The target was a RidA family protein from a Candidatus Bathyarchaeota archaeon.

Target sequence: MRKRYYIRPGMEKYPFSSAVKAGDYIFVSGTAALEDEQGNKLTTVEEQTHEIMRQFRESLDQYGASMDDIVKVSVYIAEQDQWDDMNTVYRSYFGDNLPARVTCVAGLAISGFLVEMDCIAYKP

Starting nanobody, numbered sequentially along the chain: EVQLVESGGGVVQPGGSLRLSCAASGFTSGLDYAYWYRQAAGIERELIASIHKRDRTYYVDSVKGRFTISRDNSENTMYLQMNSLRAEDTGLYYCAAFDGAEVKKGIYYLYWGQGTLVTVSS

Here is the predicted structure of the unmutated complex.
Amino acid sequence: MRKRYYIRPGMEKYPFSSAVKAGDYIFVSGTAALEDEQGNKLTTVEEQTHEIMRQFRESLDQYGASMDDIVKVSVYIAEQDQWDDMNTVYRSYFGDNLPARVTCVAGLAISGFLVEMDCIAYKP
Amino acid sequence: EVQLVESGGGVVQPGGSLRLSCAASGFTSGLDYAYWYRQAAGIERELIASIHKRDRTYYVDSVKGRFTISRDNSENTMYLQMNSLRAEDTGLYYCAAFDGAEVKKGIYYLYWGQGTLVTVSS
């Protein structure tokens, strides 16, 4: 089984890859964001979810994959009352073949994160 | 029955402007979560702009500064003002929205319009 590692620019010193393809499956690490690409602060769960989806797409592009190849998502939100605002943004990025998913309320590792996600894609 | 109907597409020269409309009917509440998507030939449909509660908006980088999403809940209508149009903006434009009453019940079903064609040609 062949493994291919991707590290997003600027993340070279963190103790994890940004994504790993092992055989036909792509594993995208936990992704959370406090800033967009222009350095603007992301202070709402909607903004952070949009940026997570952009980073998922960027990571999948490294393997010739797209959002439609995602088969599993794990979602972690900081507060229960952010559920609807996260879900509406999340839903807007997927077609009719929705990935399998888990969603939990959890303490996130870095102050200011309102949402964090990882995903698995299938790209044969 | 929930319906979304787009209008305002057409042919325009580069640098021109168009205003798309998305008329909603059958929704139990206003357009609290509404979206514009674009599909160019041979490319997957992609989200380009959204408007949420409290008029919070999002735009992808390729349209930021040129396109403006807005809504008028008294008319149950969402708009996309498209300025400084470019050839790469050519495509089929779809509106989509959630019914807010369904969202409150945990139902996240996205309703779609049928699309309106925008052609930017020199």

All structures here were computed, and every statement about binding is a prediction drawn from those models rather than a measurement.

The first candidate carried Val103→Leu in the binder's CDR3, where valine rested against target Asp84 and Thr88. Predicted affinity decreased sharply, and the nanobody could not be placed reliably on the target. Leucine is only one carbon larger but branches farther from the backbone, so the site may have needed valine's compact shape.

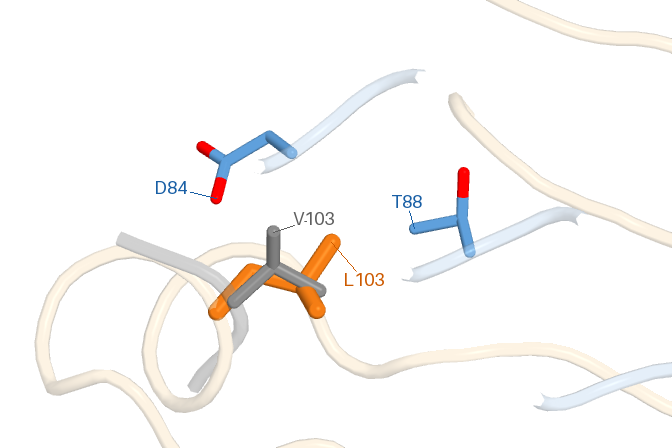
Val103→Leu beside target Asp84 and Thr88, with the old side chain in gray, the new one in orange and target residues in blue. These views use one predicted model apiece and draw its polar contacts as dashes; only those that persist from model to model count as bonds in the text.

Tyr108→Asn, also in CDR3, replaced a residue that lay against target Trp83, Asp84, Asn87 and Thr88. The tyrosine hydrogen-bonded to the first two and, through its backbone, to target Arg91. The calculation strongly disfavored the change and gave no dependable binding geometry. Asparagine can form hydrogen bonds, but it probably lacked the reach and broad surface of the ring.

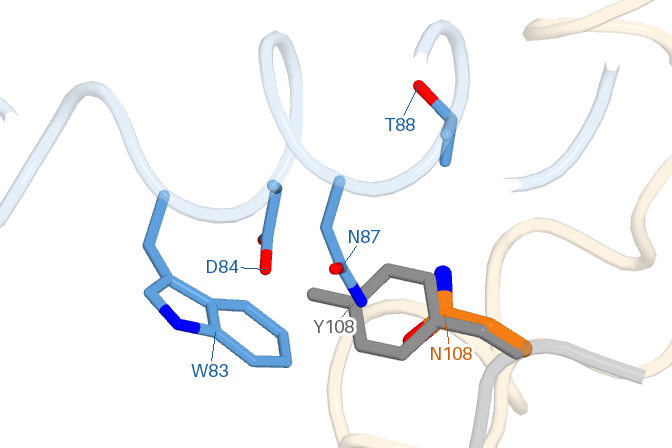
Tyr108→Asn with target Trp83, Asp84, Asn87 and Thr88.

In CDR2, Tyr58→Ile exchanged a ring that leaned on target His50 for an aliphatic side chain. This candidate was a poorer predicted binder than the start. Its placement was too uncertain to assign contacts, though isoleucine, which branches right beside the backbone, may have fitted the space awkwardly.

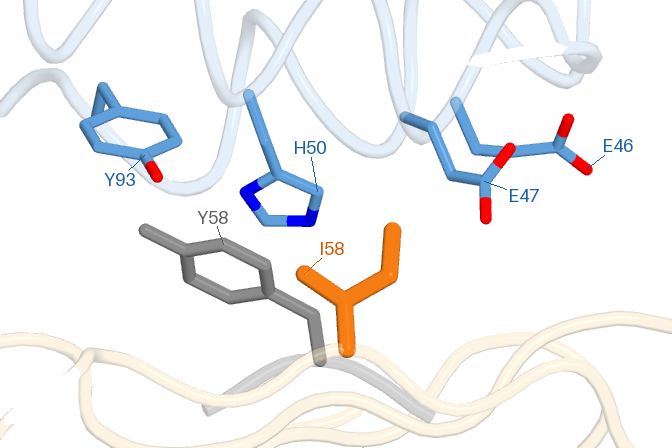
Tyr58→Ile with target Glu46, Glu47, His50 and Tyr93.

The next candidate combined Tyr33→Gln in CDR1 with His52→Tyr in CDR2. Tyr33 had hydrogen-bonded to target Asp85 and touched Thr88, while His52 sat against target Val89. The predicted effect was strongly negative, and no trustworthy complex emerged. Losing one ring or crowding in a larger one could have been responsible, but the two effects could not be separated.

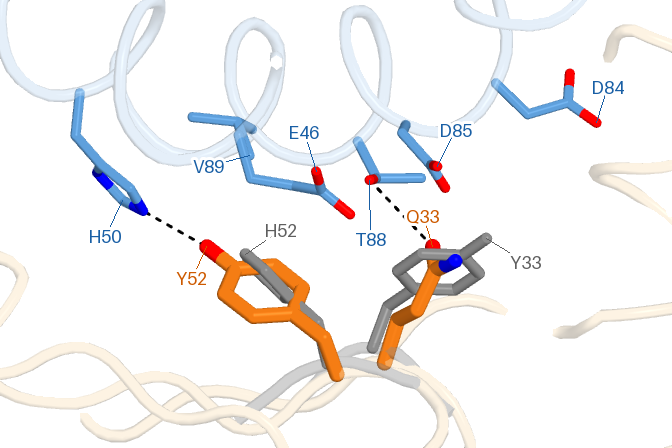
Tyr33→Gln and His52→Tyr with target Glu46, His50, Asp84, Asp85, Thr88 and Val89.

Leu110→Arg altered a CDR3 residue that only grazed target Ser92. The result was a much poorer predicted binder, with no well-defined position on the target. So light a contact hardly explained the loss. One possibility is that a long, positive side chain was unwelcome near target Arg91.

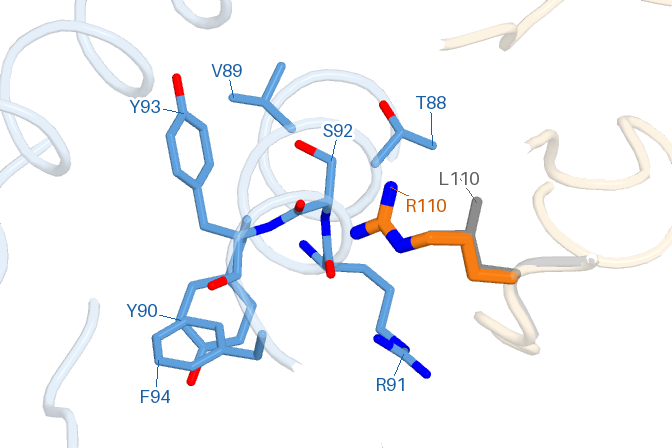
Leu110→Arg laid onto the earlier design's pose, with target residues Thr88 through Phe94.

Tyr108→Arg put a flexible, charged side chain where the ring had spanned target Trp83, Asp84, Asn87 and Thr88. Predicted affinity decreased greatly, leaving the start as the best design so far. The model offered no reliable contacts. Arginine might in principle have paired with target Asp84, but length and charge apparently could not stand in for the ring.

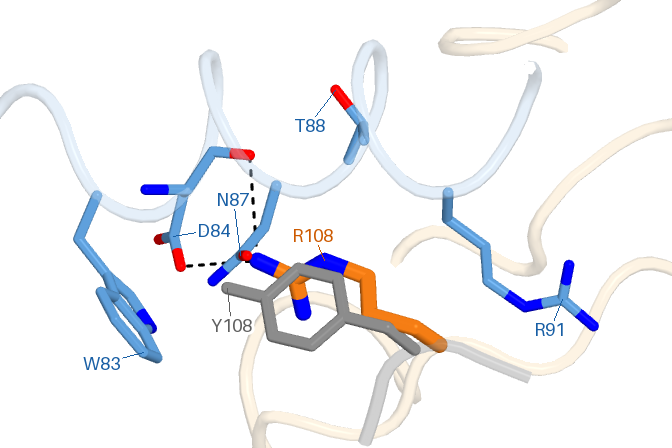
Tyr108→Arg with target Trp83, Asp84, Asn87, Thr88 and Arg91.

Lys53→Arg kept the positive charge at a CDR2 position that had no consistent contact with the target. The calculation favored it, and the change was carried forward. Arg53 formed a salt bridge with target Asp85, probably helped by the reach and multiple hydrogen-bond donors of its guanidinium group. Elsewhere, binder Ser50 gained a hydrogen bond to target His50, and binder Lys64 a salt bridge with target Asp36.

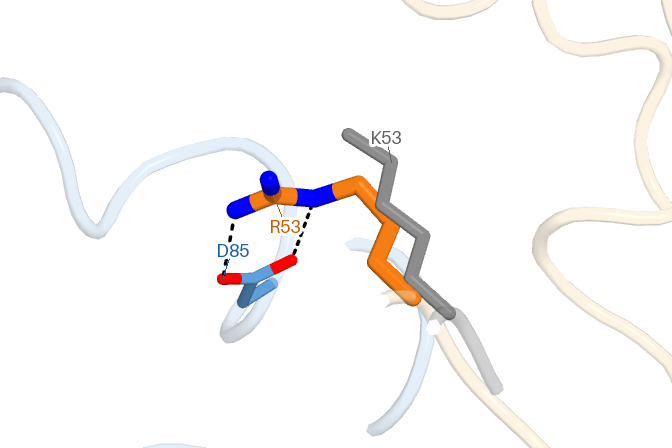
Lys53→Arg with target Asp85.

Phe98→Leu trimmed a CDR3 side chain that pressed on target Thr88 and Arg91. Predicted affinity increased, making this the best design so far. Leu98 kept only the Thr88 contact, while binder Tyr108 settled against target Arg91 and recovered the backbone hydrogen bond to it seen at the start. The smaller residue may have given Tyr108 room. The gain came despite the loss of binder Ser50's hydrogen bond and of contacts from binder His52 and Arg56 to target Glu46 and Thr44, respectively.

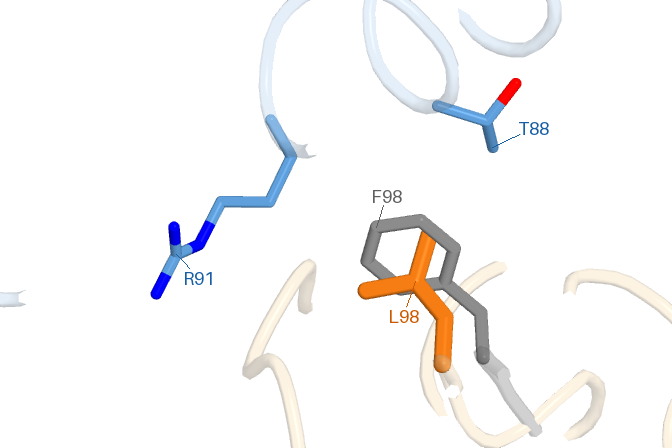
Phe98→Leu with target Thr88 and Arg91.

Ser50→His in CDR2 came together with Tyr109→Lys in CDR3. The serine had just brushed target His50, and the tyrosine had no lasting target contact. Predicted affinity was essentially unchanged, and neither change was kept. The new histidine hydrogen-bonded to target His50, while Lys109 found no regular partner. Binder His52 traded its packing against target Thr88 and Val89 for contact with Glu46 and a hydrogen bond to Asp85, so gains and losses may have canceled.

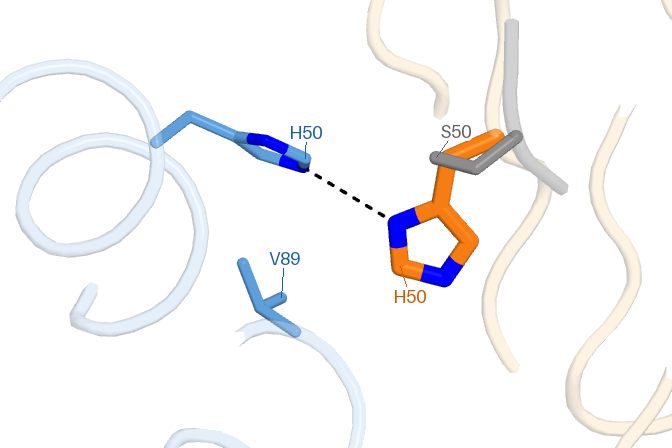
Binder Ser50→His with target His50 and Val89.

Tyr108→Arg was then tried in the design containing Arg53 and Leu98. Here the tyrosine hydrogen-bonded to target Trp83 and Asp84, lay against Asn87, Thr88 and Arg91, and made its backbone bond to Arg91. The change was again strongly disfavored by the calculation, and the binding mode was left unresolved. The same result in two backgrounds strengthened the inference that the ring was an anchor.

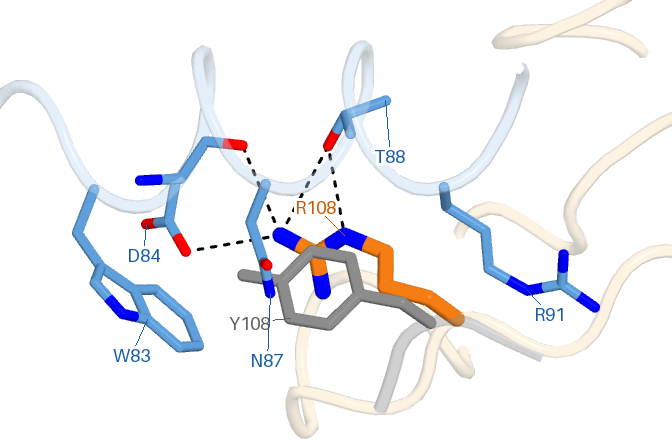
Tyr108→Arg beside target Trp83, Asp84, Asn87, Thr88 and Arg91.

Another candidate paired Tyr58→Leu with Leu110→Met. Tyr58 had rested on target His50, and Leu110 had only skimmed target Arg91. The predicted effect was positive, and both changes entered the best design so far. Leu58 nestled among target Glu46, Glu47, His50 and Val89, while Met110 lay along target Arg91 and Ser92. The backbone of binder Tyr59 gained a hydrogen bond to target His50, and binder Arg56 regained target Thr44. Leucine's shape may have allowed a closer fit than tyrosine or isoleucine, and methionine's flexibility may have helped, but this candidate alone could not divide the credit.

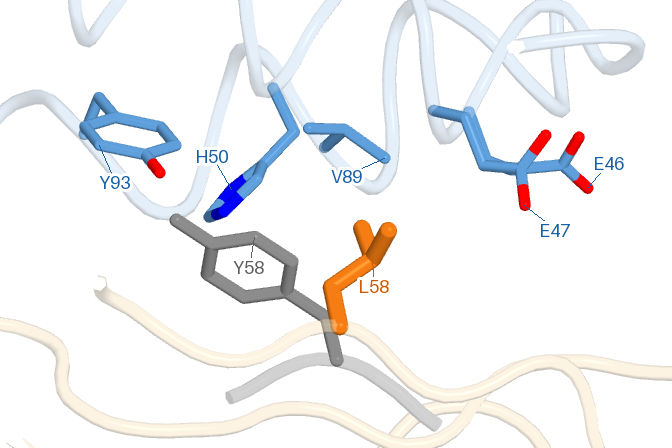
Tyr58→Leu with target Glu46, Glu47, His50, Val89 and Tyr93.

His52→Leu was next combined with the reversal Leu58→Tyr. His52 had hydrogen-bonded to target Thr88 and touched both it and Val89, while Leu58 had met target Glu46, Glu47, His50 and Val89. The pair made a poorer predicted binder. Leu52 had only glancing contact with target Glu46, Thr88 and Val89, Tyr58 touched target His50 alone, and binder Tyr59 lost its backbone hydrogen bond. Looser packing at either position could have accounted for the decline.

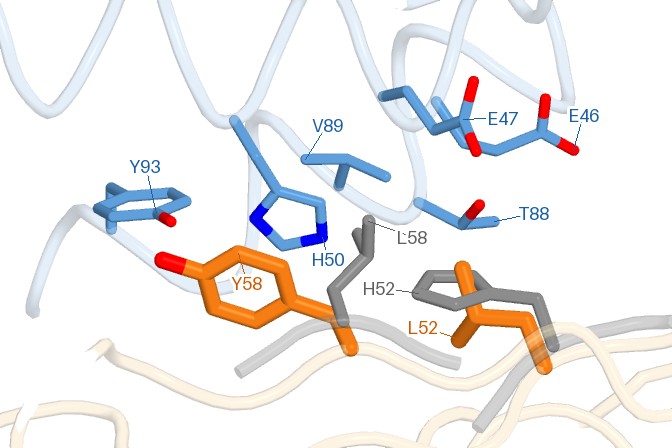
His52→Leu and Leu58→Tyr with target Glu46, Glu47, His50, Thr88, Val89 and Tyr93.

His52→Asp and Arg53→His changed two neighbors, the first in contact with target Thr88 and Val89 and the second paired with target Asp85. Predicted affinity decreased steeply. Asp52 brought a negative charge close to target Glu46, and His53 did not maintain the salt bridge. Binder Arg56 also lost target Thr44, while binder Glu44 came against target Asp68. Both changes made CDR2 less positive, which probably suited this acidic surface poorly.

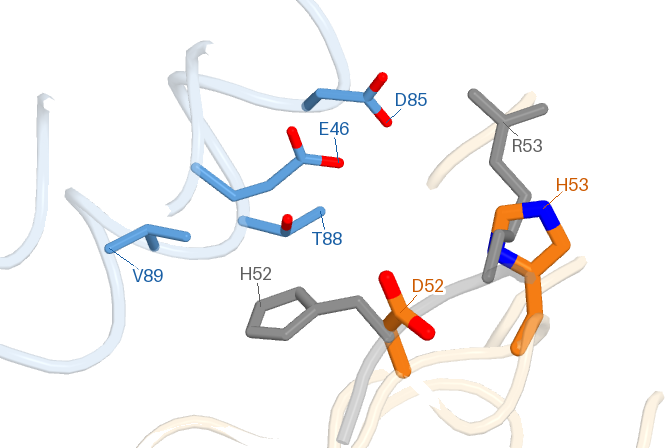
His52→Asp and Arg53→His with target Glu46, Asp85, Thr88 and Val89.

In CDR3, Val103→Arg was paired with Met110→Gln. The valine had touched target Asp84 and Thr88, and the methionine target Arg91 and Ser92. The calculation heavily disfavored this candidate and could not settle on a bound arrangement. Either change might have sufficed, since a larger residue at 103 and a polar one at 110 had each fared badly before.

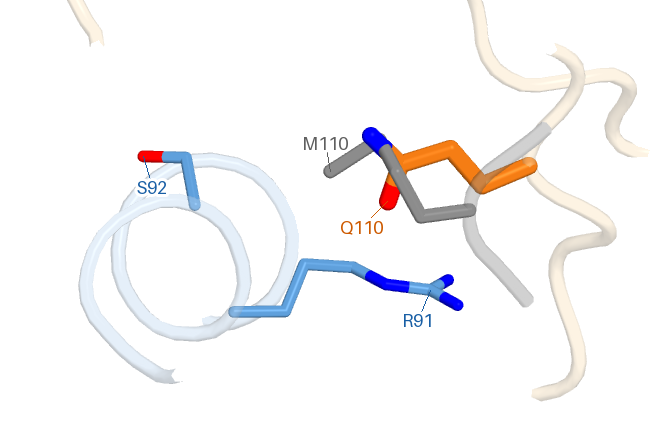
Met110→Gln with target Arg91 and Ser92.

Leu58→Tyr was then made alone, replacing the side chain seated among target Glu46, Glu47, His50 and Val89. Its predicted effect was large and negative. Tyr58 kept only the His50 contact. Binder Tyr59 and His52 lost their hydrogen bonds to target His50 and Thr88, and binder Leu47 lost target Ser92, although binder Glu44 gained a hydrogen bond to target Ser66. This isolated the value of Leu58 and suggested that the bulkier ring disturbed the surrounding fit. The contacts did not explain why the reversal had cost less alongside His52→Leu.

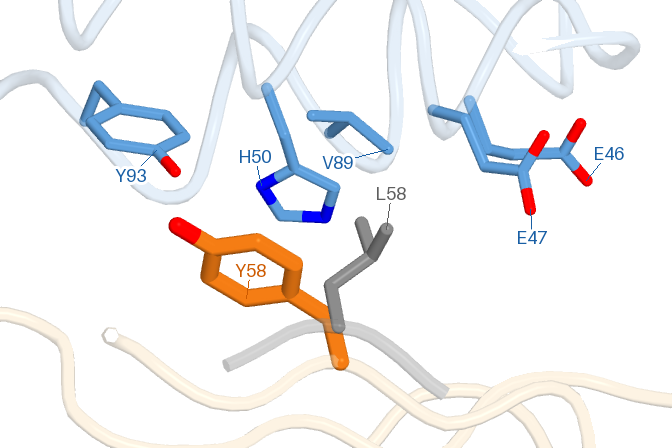
Leu58→Tyr with target Glu46, Glu47, His50, Val89 and Tyr93.

Ser50→His was also tried singly, with the serine now making no persistent target contact. This was a far poorer predicted binder. The histidine lay against target Val89 without its earlier hydrogen bond to target His50. That left the size of the loss unexplained, though crowding is conceivable because binder Leu58 also touched Val89. The earlier, neutral candidate had differed at binder positions 58, 109 and 110, so context evidently mattered.

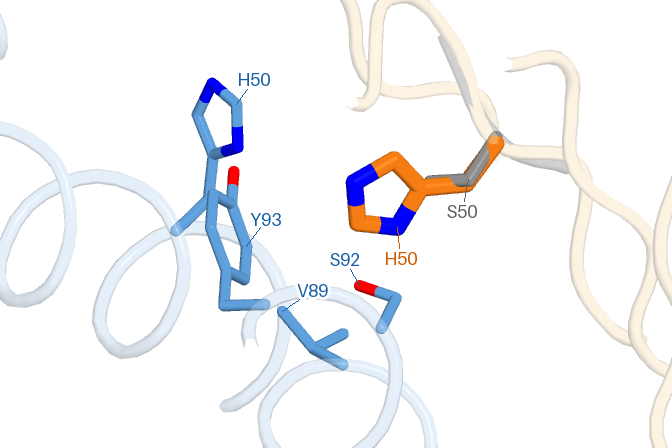
Binder Ser50→His with target His50, Val89, Ser92 and Tyr93.

Arg56→Thr and Tyr59→Trp both fell in CDR2. Arg56 had touched target Thr44 and formed a salt bridge with Glu46, while Tyr59 bonded to target His50 through its backbone. A large decrease in predicted affinity followed. Trp59 preserved the backbone bond, but Thr56 scarcely reached either of arginine's partners. Binder Arg54 took up a salt bridge with target Glu46 without rescuing the candidate. Losing Arg56 seemed the likelier cause, although a cost from the larger tryptophan could not be excluded.

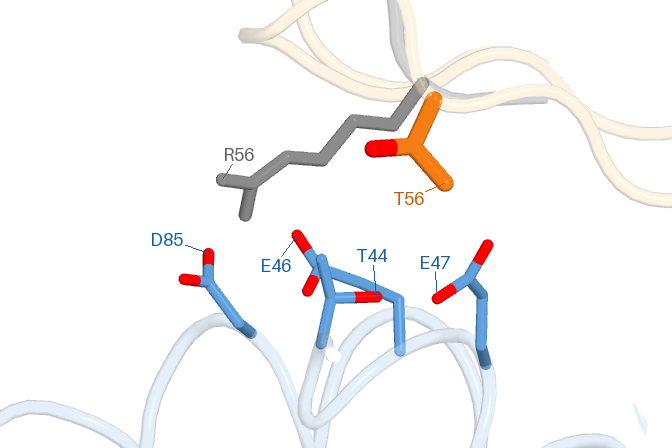
Arg56→Thr with target Thr44, Glu46, Glu47 and Asp85.

His52→Leu returned in combination with Tyr109→Glu. The histidine had touched target Thr88 and Val89, hydrogen-bonding to the former, and the tyrosine had no stable target partner. The predicted effect was about neutral, and the pair was not kept. Leu52 rested against target Glu46 instead, Glu109 remained unengaged, and binder Arg56 added packing against target Glu46. The histidine's hydrogen bond therefore appeared replaceable, at least in this pairing.

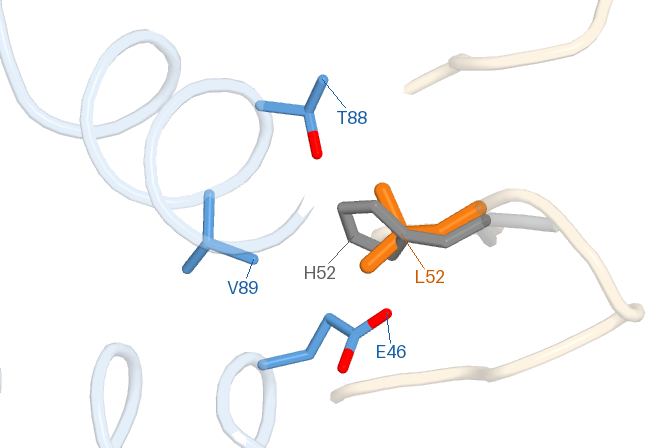
His52→Leu with target Glu46, Thr88 and Val89.

The best design overall carried Lys53→Arg, Tyr58→Leu, Phe98→Leu and Leu110→Met, and was a far better predicted binder than the start, with a confidently modeled interface.

Final sequence: EVQLVESGGGVVQPGGSLRLSCAASGFTSGLDYAYWYRQAAGIERELIASIHRRDRTLYVDSVKGRFTISRDNSENTMYLQMNSLRAEDTGLYYCAALDGAEVKKGIYYMYWGQGTLVTVSS

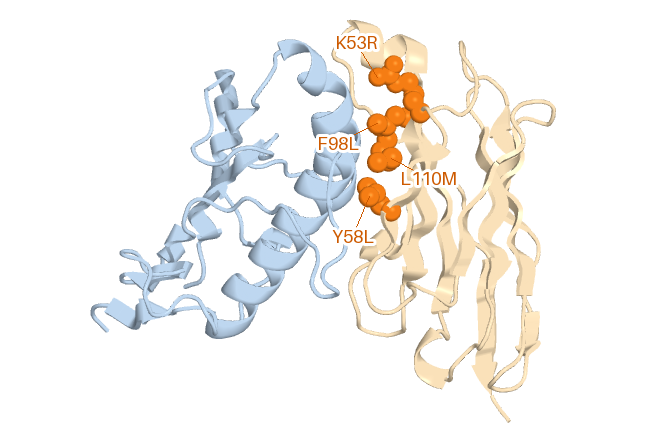
The whole final complex, with the target in pale blue, the binder in pale orange and the side chains that differ from the start as orange spheres.

The predictions favored a binder that fitted closely over the target's helical surface from Trp83 to Tyr93. Binder Tyr108 appeared central, finally hydrogen-bonding to target Asp84, Asn87 and, through its backbone, Arg91. Compact hydrophobic residues, Leu98 and Val103, suited the area around target Thr88, and binder Met110 covered target Arg91 and Ser92, though its separate benefit was not established. Binder Tyr33, Tyr35, Tyr37 and Leu47 also lined this surface but were never varied individually.

In CDR2, the predictions favored leucine at 58 over tyrosine or isoleucine, arginine at 53 facing target Asp85, and probably arginine at 56 facing target Glu46. Small serine was the safer residue at binder position 50, while 109 seemed tolerant and 52 accepted leucine in one pairing. The calculations argued against removing the ring at 108, enlarging 103 or placing arginine at 110, and, on the evidence of paired changes, against making CDR2 less positive where it faced the target's acidic residues.